Substitutions in a minibinder against a transglutaminase-like domain-containing protein

The surface that this binder covers is formed mostly by several helices and neighbouring loops of its target, a transglutaminase-like domain-containing protein. Charged, polar and nonpolar side chains all lie within it. The binder is a helical miniprotein of 63 residues.

Target sequence: MIHAFLEQSGIPELQGKARIVRLAHTVCAIPWGEARTVEDVLQKNVGTCTGKHLLFQACCEELGIRYRPVVCTFFWSAQEIKFPENLLHILRGREWEHGHNFVQIQNSDAQWIDVDITWDAPLAPYGFATFPETWDGETSFVGLRQIEKRWEGADVSKKKKEIVHSLSPDQKNRRDVFLKEFIHWIDSLR

Starting binder sequence: NFYRRLRRFLSEEEAEEAEALLRRYFGDGMSEEDEEDFLEMVREQADRNSVEEIVFSYYLMFL

A model of the two together, with the target as the first chain:
């Protein structure tokens, strides 16, 4: 169903840089939410970093745009997000390195640039690093204020599993509780 | 086969529930390596966590 998504977005009518710019903004505008496969993202009109970037990658493949996945880790406390107290409480305990993924493409100078379209614009008031409306297809953007580690060209599924497997049992439990509450919180903002 | 391996740790009802939930969350997208990882979680957790809890925790790894 990638053809239909691209057509509905007006992307086939564009050429050159305008296509990738429109594509990035179109996928970014899908609200963050619990959907991690291309089918679920298109059906539910929400997506996680995984879901939104899988959709972006599928579109890149259809358009013949070279890309590679990036996986990274970060601490939620380092992002200056305005969490409600129940989430802040969890972060005051032992924290964990959280897995995140996005995509790189090549700019007009054939340089790999980061394209992190995770956070939709309505999340900006809550401190999320939202994708710039003025993004021009030439410069990097990552939706995290601070990254701990990164891997370019990684198998996203495998690397994310490795990240979680490195956590202690307590960290895994805190991560699961945090994510359940985080998903609920974001949904409540809509 | 994956079902038989689940049955080493889970009742018939629990194994059927696990397969149904995994299909809901992952479709047909689980590799043999994914199945091995899930089986290890079941081995470690089935005595103290429900199948639903185990499957959702596994799903959250990929969020």
């Amino acid at each position: 169903m990638i053809h239909a998504f691209l057509e509905q977005s007006g992307i086939p009518e564009l050429q050159g840089k305008a296509r990738i710019v429109r594509l990035a903004h179109t996928v970014c505008a899908i609200p963050w939410g619990e959907a991690r496969t291309v089918e679920d993202v298109l059906q539910k009109n929400v997506g996680t970093c995984t879901g939104k970037h899988l959709l972006f990658q599928a579109c890149c493949e259809e358009l013949g745009i070279r890309y590679r996945p990036v996986v990274c880790t970060f601490f939620w406390s380092a992002q200056e997000i305005k969490f409600p107290e129940n989430l802040l409480h969890i972060l005051r305990g032992r924290e964990w390195e959280h897995g995140h993924n996005f995509v790189q493409i090549q700019n007009s100078d054939a340089q790999w640039i980061d394209v992190d379209i995770t956070w939709d614009a309505p999340l900006a008031p809550y401190g999320f690093a939202t994708f710039p409306e003025t993004w021009d297809g030439e410069t990097s953007f990552v939706g995290l204020r601070q990254i701990e580690k990164r891997w370019e060209g990684a198998d996203v599924s495998k690397k994310k599993k490795e990240i979680v497997h490195s956590l202690s049992p307590d960290q895994k439990n805190r991560r699961d509780v945090f994510l359940k509450e985080f998903i609920h919180w974001i949904d409540s903002l809509r | 086969n994956f079902y038989r391996r689940l049955r080493r740790f889970l009742s018939e009802e629990e194994a059927e529930e696990a397969e149904a939930l995994l299909r809901r969350y992952f479709g047909d997208g689980m590799s043999e390596e994914d199945e091995e990882d899930f089986l290890e979680m079941v081995r470690e957790q089935a005595d103290r966590n429900s199948v639903e809890e185990i499957v959702f925790s596994y799903y959250l790894m990929f969020l």

Every structure and every effect on binding described here is computed, and none is measured. Each design is made from, and compared with, the best one so far, called the parent. Substitutions are always in the binder.

The first design carries L39->A/L63->I, and the modelled interaction gets stronger. The starting binder cannot be placed reliably on the target, whereas this one settles into a defined position. I63, the binder's last residue, sits just beyond helix 4. Its backbone hydrogen-bonds to target T48 and T50, while it rests against target T48, L179 and I183. A39, in helix 3, has no lasting contact with the target. Isoleucine branches closer to the backbone than leucine and may fit this largely nonpolar spot better, but A39 could also help through the binder's own fold. Both substitutions are carried forward.

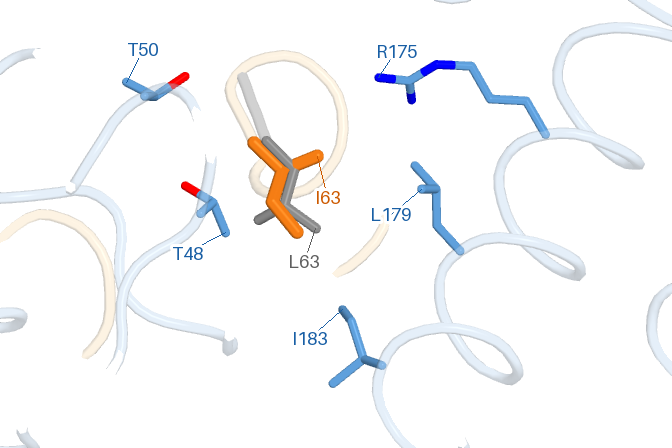
L63->I beside target T48, T50, L179 and I183, with the old side chain in gray, the new one in orange and target residues in blue. Only one of the repeated predictions is pictured each time, with dashes for its possible hydrogen bonds; a bond that most other predictions lack is treated as absent in the text.

With F56->D/L60->S, the binder is predicted to bind far more weakly. Both positions are in helix 4. In the parent, F56 lies against target E34 and K180, and L60 lies against target D176, L179 and K180 while its backbone hydrogen-bonds to target R175. The new design has no dependable placement, so its contacts cannot be read. Charged residues such as lysine and glutamate have hydrocarbon stems that a large nonpolar side chain can cover, and small polar replacements probably give up that packing. The parent stays.

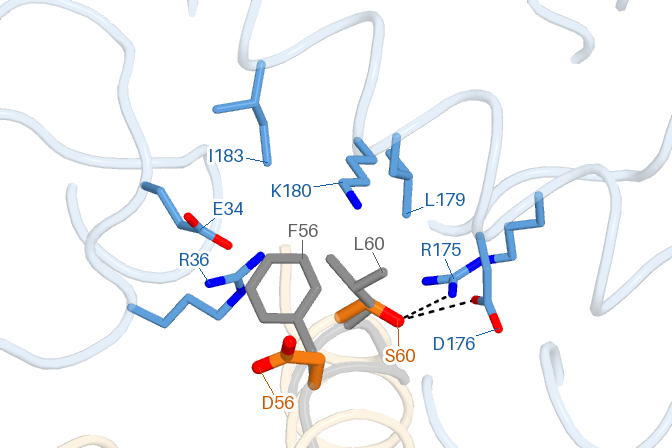
L60->S and F56->D with target E34, R175, D176, L179 and K180.

Next comes S57->D/Y58->A/F62->R/I63->L, which makes the modelled interaction much weaker. In the parent's helix 4, S57 hydrogen-bonds to target D176 and Y58 only grazes target K161. Binder F62 sits against target R36, S157 and K161, with backbone hydrogen bonds to target R36 and T50. No clear binding position survives. Aspartate at 57 would face another acid, arginine at 62 would sit among positive charges, and leucine at 63 undoes an earlier substitution. Any of these could contribute, and none of the four changes is kept.

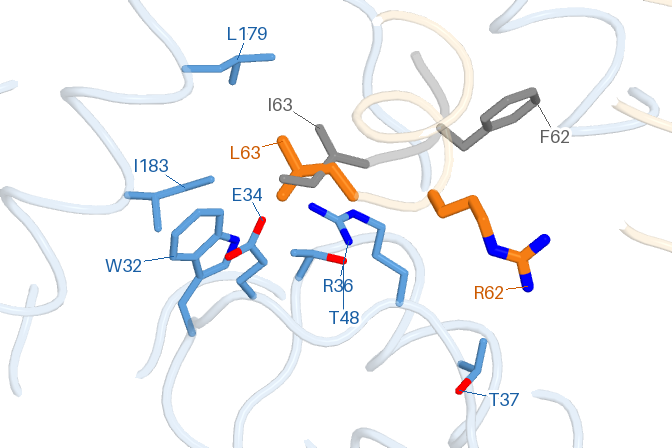
I63->L and F62->R with target W32, R36, T48, L179 and I183.

The design Y25->R/D37->E/Y59->F/M61->L is predicted to bind much more weakly and is set aside. In the parent, Y25 in helix 2 makes no consistent target contact, and D37 in helix 3 forms a salt bridge with target K161. In helix 4, Y59 leans on target E34 and R36, and M61 on target K161, V164 and H165. Although three of the substitutions are conservative, the binder's placement becomes uncertain. A longer acid or a branched leucine might fit poorly, or losing Y25 might disturb the fold, but the contacts do not single out a cause.

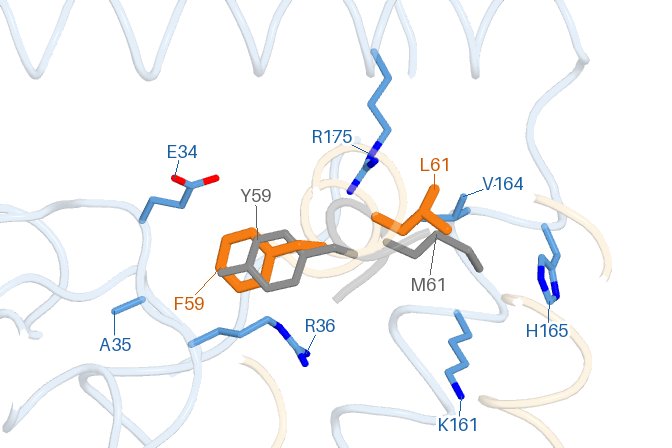
M61->L and Y59->F with target E34, R36, K161, V164 and H165.

F62->Q on its own weakens the modelled interaction greatly. The parent's ring lies among target R36, S157 and K161, and with glutamine the complex is no longer well defined. Glutamine could in principle make the same backbone hydrogen bonds, so the loss points to the side chain. A flat aromatic ring probably covers the long arginine and lysine side chains in a way that a flexible amide cannot. F62 is retained.

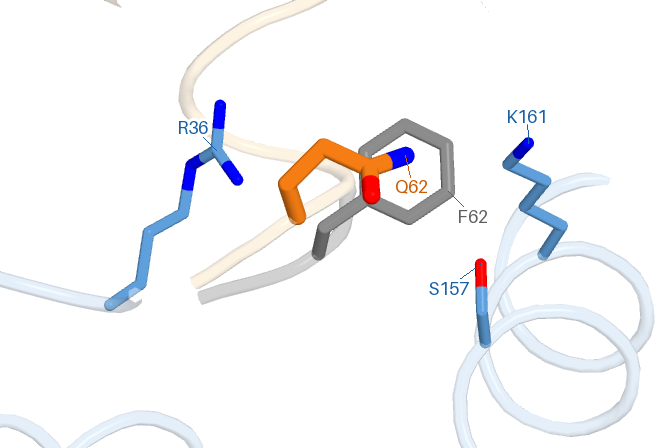
F62->Q with target R36, S157 and K161.

Another single substitution, I63->R, gives a binder predicted to bind far more weakly. Isoleucine sits against target T48, L179 and I183, while the arginine design finds no reliable position. A long, charged side chain is costly to bury against leucine and isoleucine, and displacing it may also disrupt the backbone hydrogen bonds to target T48 and T50. The parent keeps I63.

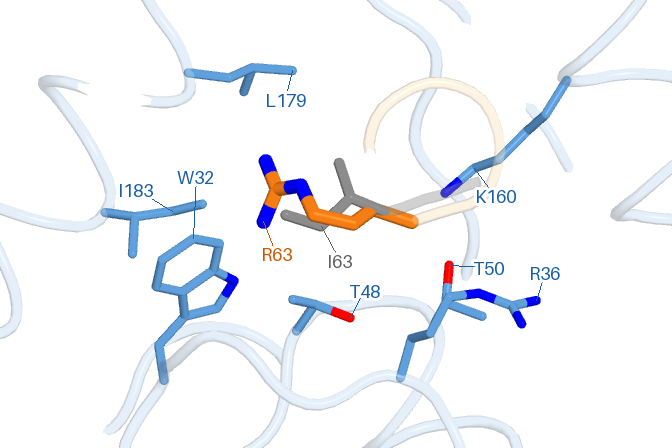
I63->R, overlaid on the parent's pose, with target W32, T48, T50, L179 and I183.

Under D37->G/F56->L/L60->F/F62->L, the modelled interaction gets much weaker, and the parent is unchanged. The binder again lacks a settled position. Glycine cannot make the salt bridge from binder D37 to target K161, and it tends to loosen helices. The other three substitutions keep helix 4 nonpolar but alter the shapes it presents to the target. Hydrophobicity alone may therefore be insufficient, although the glycine prevents a firm conclusion.

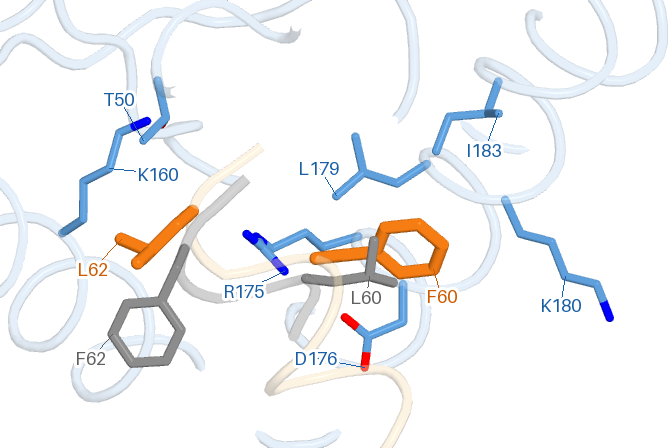
L60->F and F62->L with target T50, R175, D176, L179 and K180.

The binder with L60->E alone is predicted to bind much more weakly. Leucine's contacts with target D176, L179 and K180 give way to an uncertain placement. One might expect glutamate to pair with target K180, but it would also bring a negative charge close to target D176 and cover target L179 poorly. This spot seems to favor nonpolar packing despite the charges around it, and L60 stays.

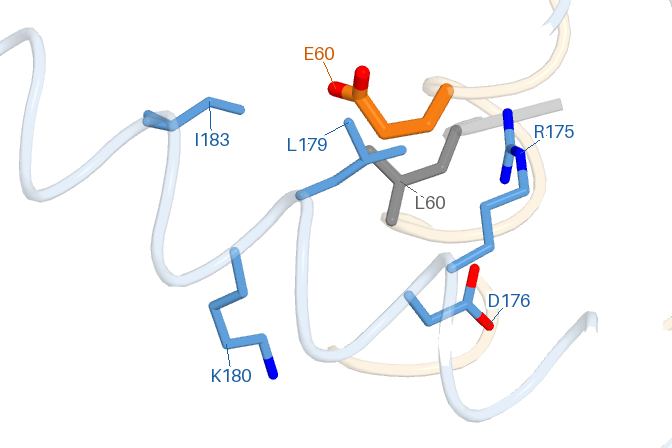
L60->E with target R175, D176, L179, K180 and I183.

For D34->F/F56->H, the result is a far weaker modelled interaction. In the parent, D34 in helix 3 forms a salt bridge with target K161, and F56 covers target E34 and K180. The new design yields no trustworthy arrangement to inspect. Phenylalanine at 34 removes the charge needed for the bridge, while histidine at 56 offers a smaller, more polar ring. Either could account for the loss, and neither is adopted.

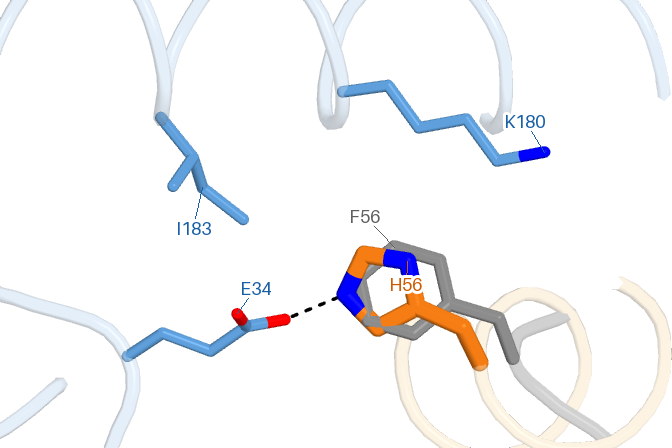
F56->H with target E34, K180 and I183.

Combining L60->K/F62->L also leaves the binder predicted to bind far more weakly, so the parent stands. Both original side chains pack directly against the target, and without them the binding position is unresolved. Lysine at 60 could be drawn to target D176, but it would place a positive charge near target R175 and K180 and against nonpolar L179. Leucine at 62 lacks the flat face that phenylalanine offers target R36. Their separate effects cannot be told apart here.

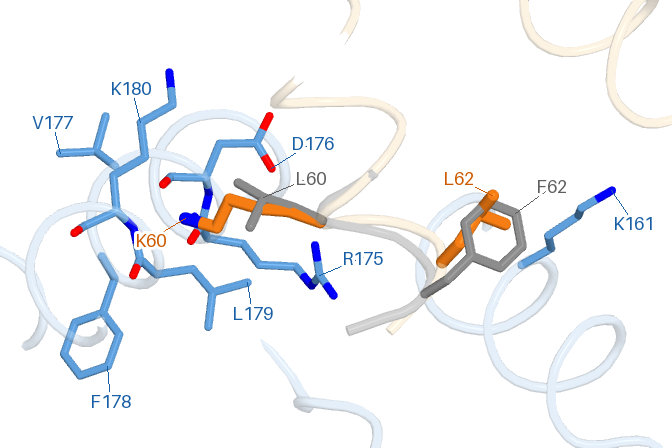
F62->L and L60->K, overlaid on the parent's pose, with target K161, R175, D176, L179 and K180.

With G29->E/M61->I, the modelled interaction gets stronger. G29, in a binder loop, has no regular partner on the target, whereas E29 forms a salt bridge with target R36. At binder position 61, isoleucine keeps methionine's packing against target K161 and V164, loses the contact with target H165 and gains a backbone hydrogen bond to target R175. The new charge pair and a slightly different seating of helix 4 are both plausible reasons for the gain. This design becomes the parent.

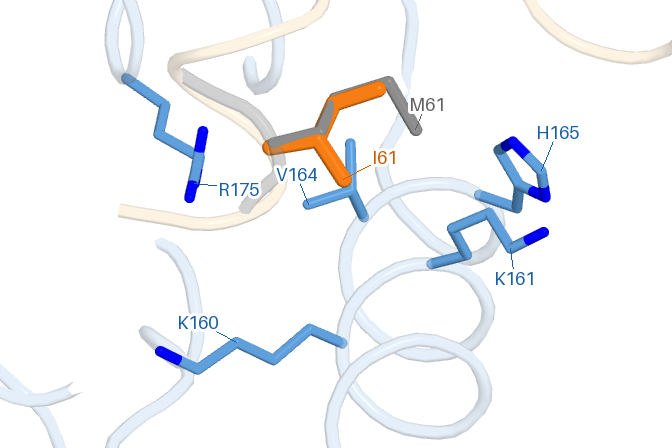
M61->I with target K161, V164, H165 and R175.

The design F2->L/E36->D/V55->A/Y59->F is predicted to bind more tightly. Binder positions 2, 36 and 55, in helices 1, 3 and 4, make no persistent target contact before or after. F59 lies against target E34 and R36 just as tyrosine does, so the hydroxyl appears dispensable. Elsewhere, the backbone of binder F62 recovers a hydrogen bond to target R36 that the immediate parent lacks, and binder I63 loses touch with target L179. These shifts do not clearly explain the gain. Y59->F also occurs in an earlier, much weaker design, which shows why one substitution should not be judged by the fate of its group. All four are carried forward.

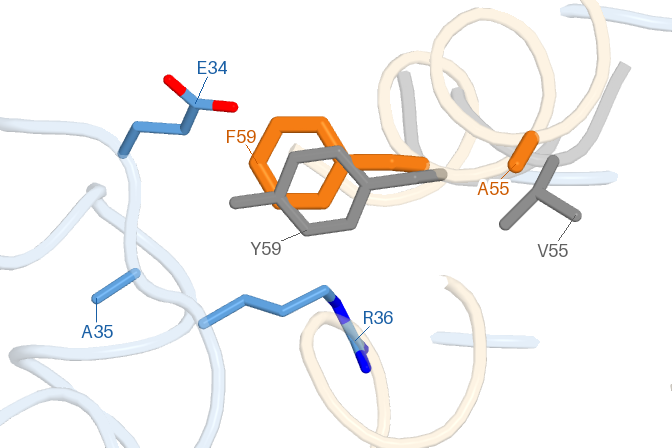
Y59->F and V55->A with target E34, A35 and R36.

Making F56->R in this parent weakens the modelled interaction sharply. Phenylalanine spans target E34 and K180, and with arginine the binder cannot be positioned with confidence. Arginine might pair with the glutamate, but it would also approach the lysine's like charge. Aspartate, leucine and histidine at 56 appear only in much weaker designs too, though always with other changes. The pattern suggests that a large nonpolar ring suits this position, and F56 remains.

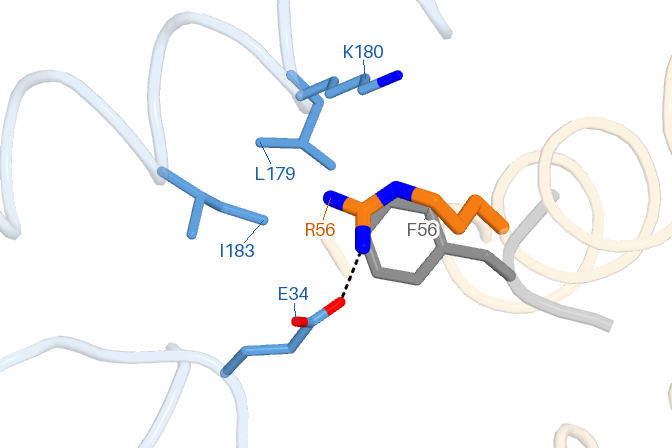
F56->R with target E34, L179, K180 and I183.

A binder carrying A20->E/D34->F is predicted to bind much more weakly and is dropped. In the parent, A20 in helix 2 has no stable contact with the target, while D34 pairs with target K161. The substituted binder has no well-defined placement. D34->F now features in two large losses with different companions, which suggests that the acid matters. It is not tested alone, however, and glutamate at 20 could upset the fold.

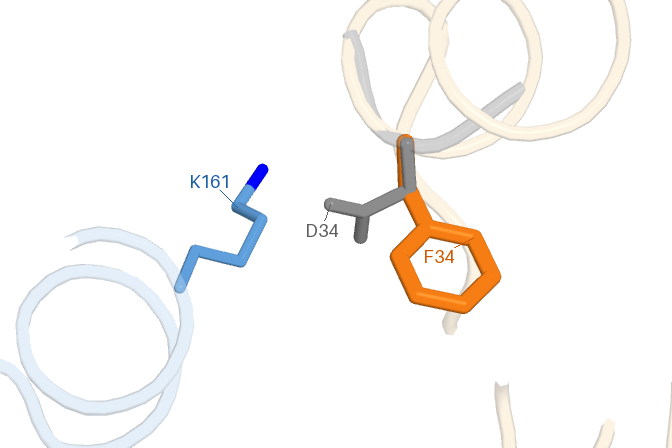
D34->F, overlaid on the parent's pose, with target K161.

After the single substitution I61->W, the modelled interaction gets stronger. Tryptophan keeps isoleucine's contacts with target K161 and V164 and also reaches target H165, as methionine does in earlier designs. Nearby, binder S57 gains a hydrogen bond to target K180, and binder L60 no longer touches target D176. The broad indole ring probably covers more of this target helix and shifts helix 4 a little. W61 is kept.

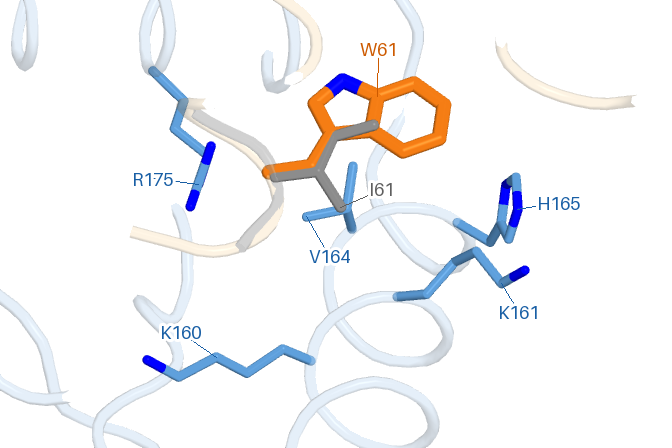
I61->W with target K161, V164, H165 and R175.

This last design is the best overall. It carries F2->L/G29->E/E36->D/L39->A/V55->A/Y59->F/M61->W/L63->I relative to the start, has a confidently modelled interface, and is predicted to bind far more tightly than the starting binder.

Final binder sequence: NLYRRLRRFLSEEEAEEAEALLRRYFGDEMSEEDEDDFAEMVREQADRNSVEEIAFSYFLWFI

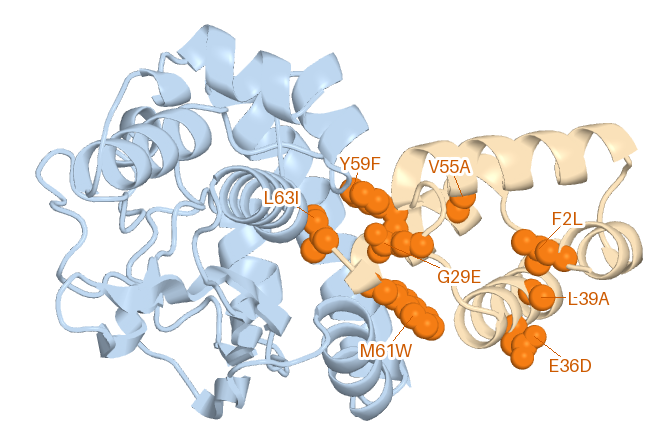
The whole final complex, with the target in pale blue, the binder in pale orange and the side chains that differ from the start as orange spheres.

The predictions favor a binder whose helix 4 and C-terminus lay large nonpolar side chains across the target, including the stems of its charged residues. Single substitutions give the firmest support. They favor binder F56 against target E34 and K180, L60 against target L179 and K180, W61 against target K161, V164 and H165, and F62 against target R36, S157 and K161. They also favor binder I63, which in the final model touches target W32, T48 and I183. Backbone hydrogen bonds tie this segment to target T48, T50 and R175. Binder F59 adds a ring against target E34 and R36, and the small polar S57 hydrogen-bonds to target D176 and K180.

Around this core, the predictions appear to favor acids on helix 3, where binder E33, D34 and D37 form salt bridges with target K161, although none is tested alone. Binder F26 also rests on target R36, while the salt bridge from binder E29 is not among the final contacts. Binder R24 sits near the like charge of target K44, with an untested effect.

The changes to avoid, on these predictions, are a charge at binder position 56, 60 or 63, a polar replacement for the ring at 62 and, less certainly, removal of the acids facing target K161. An opposite charge nearby on the target is not enough reason to give up a well-packed nonpolar side chain.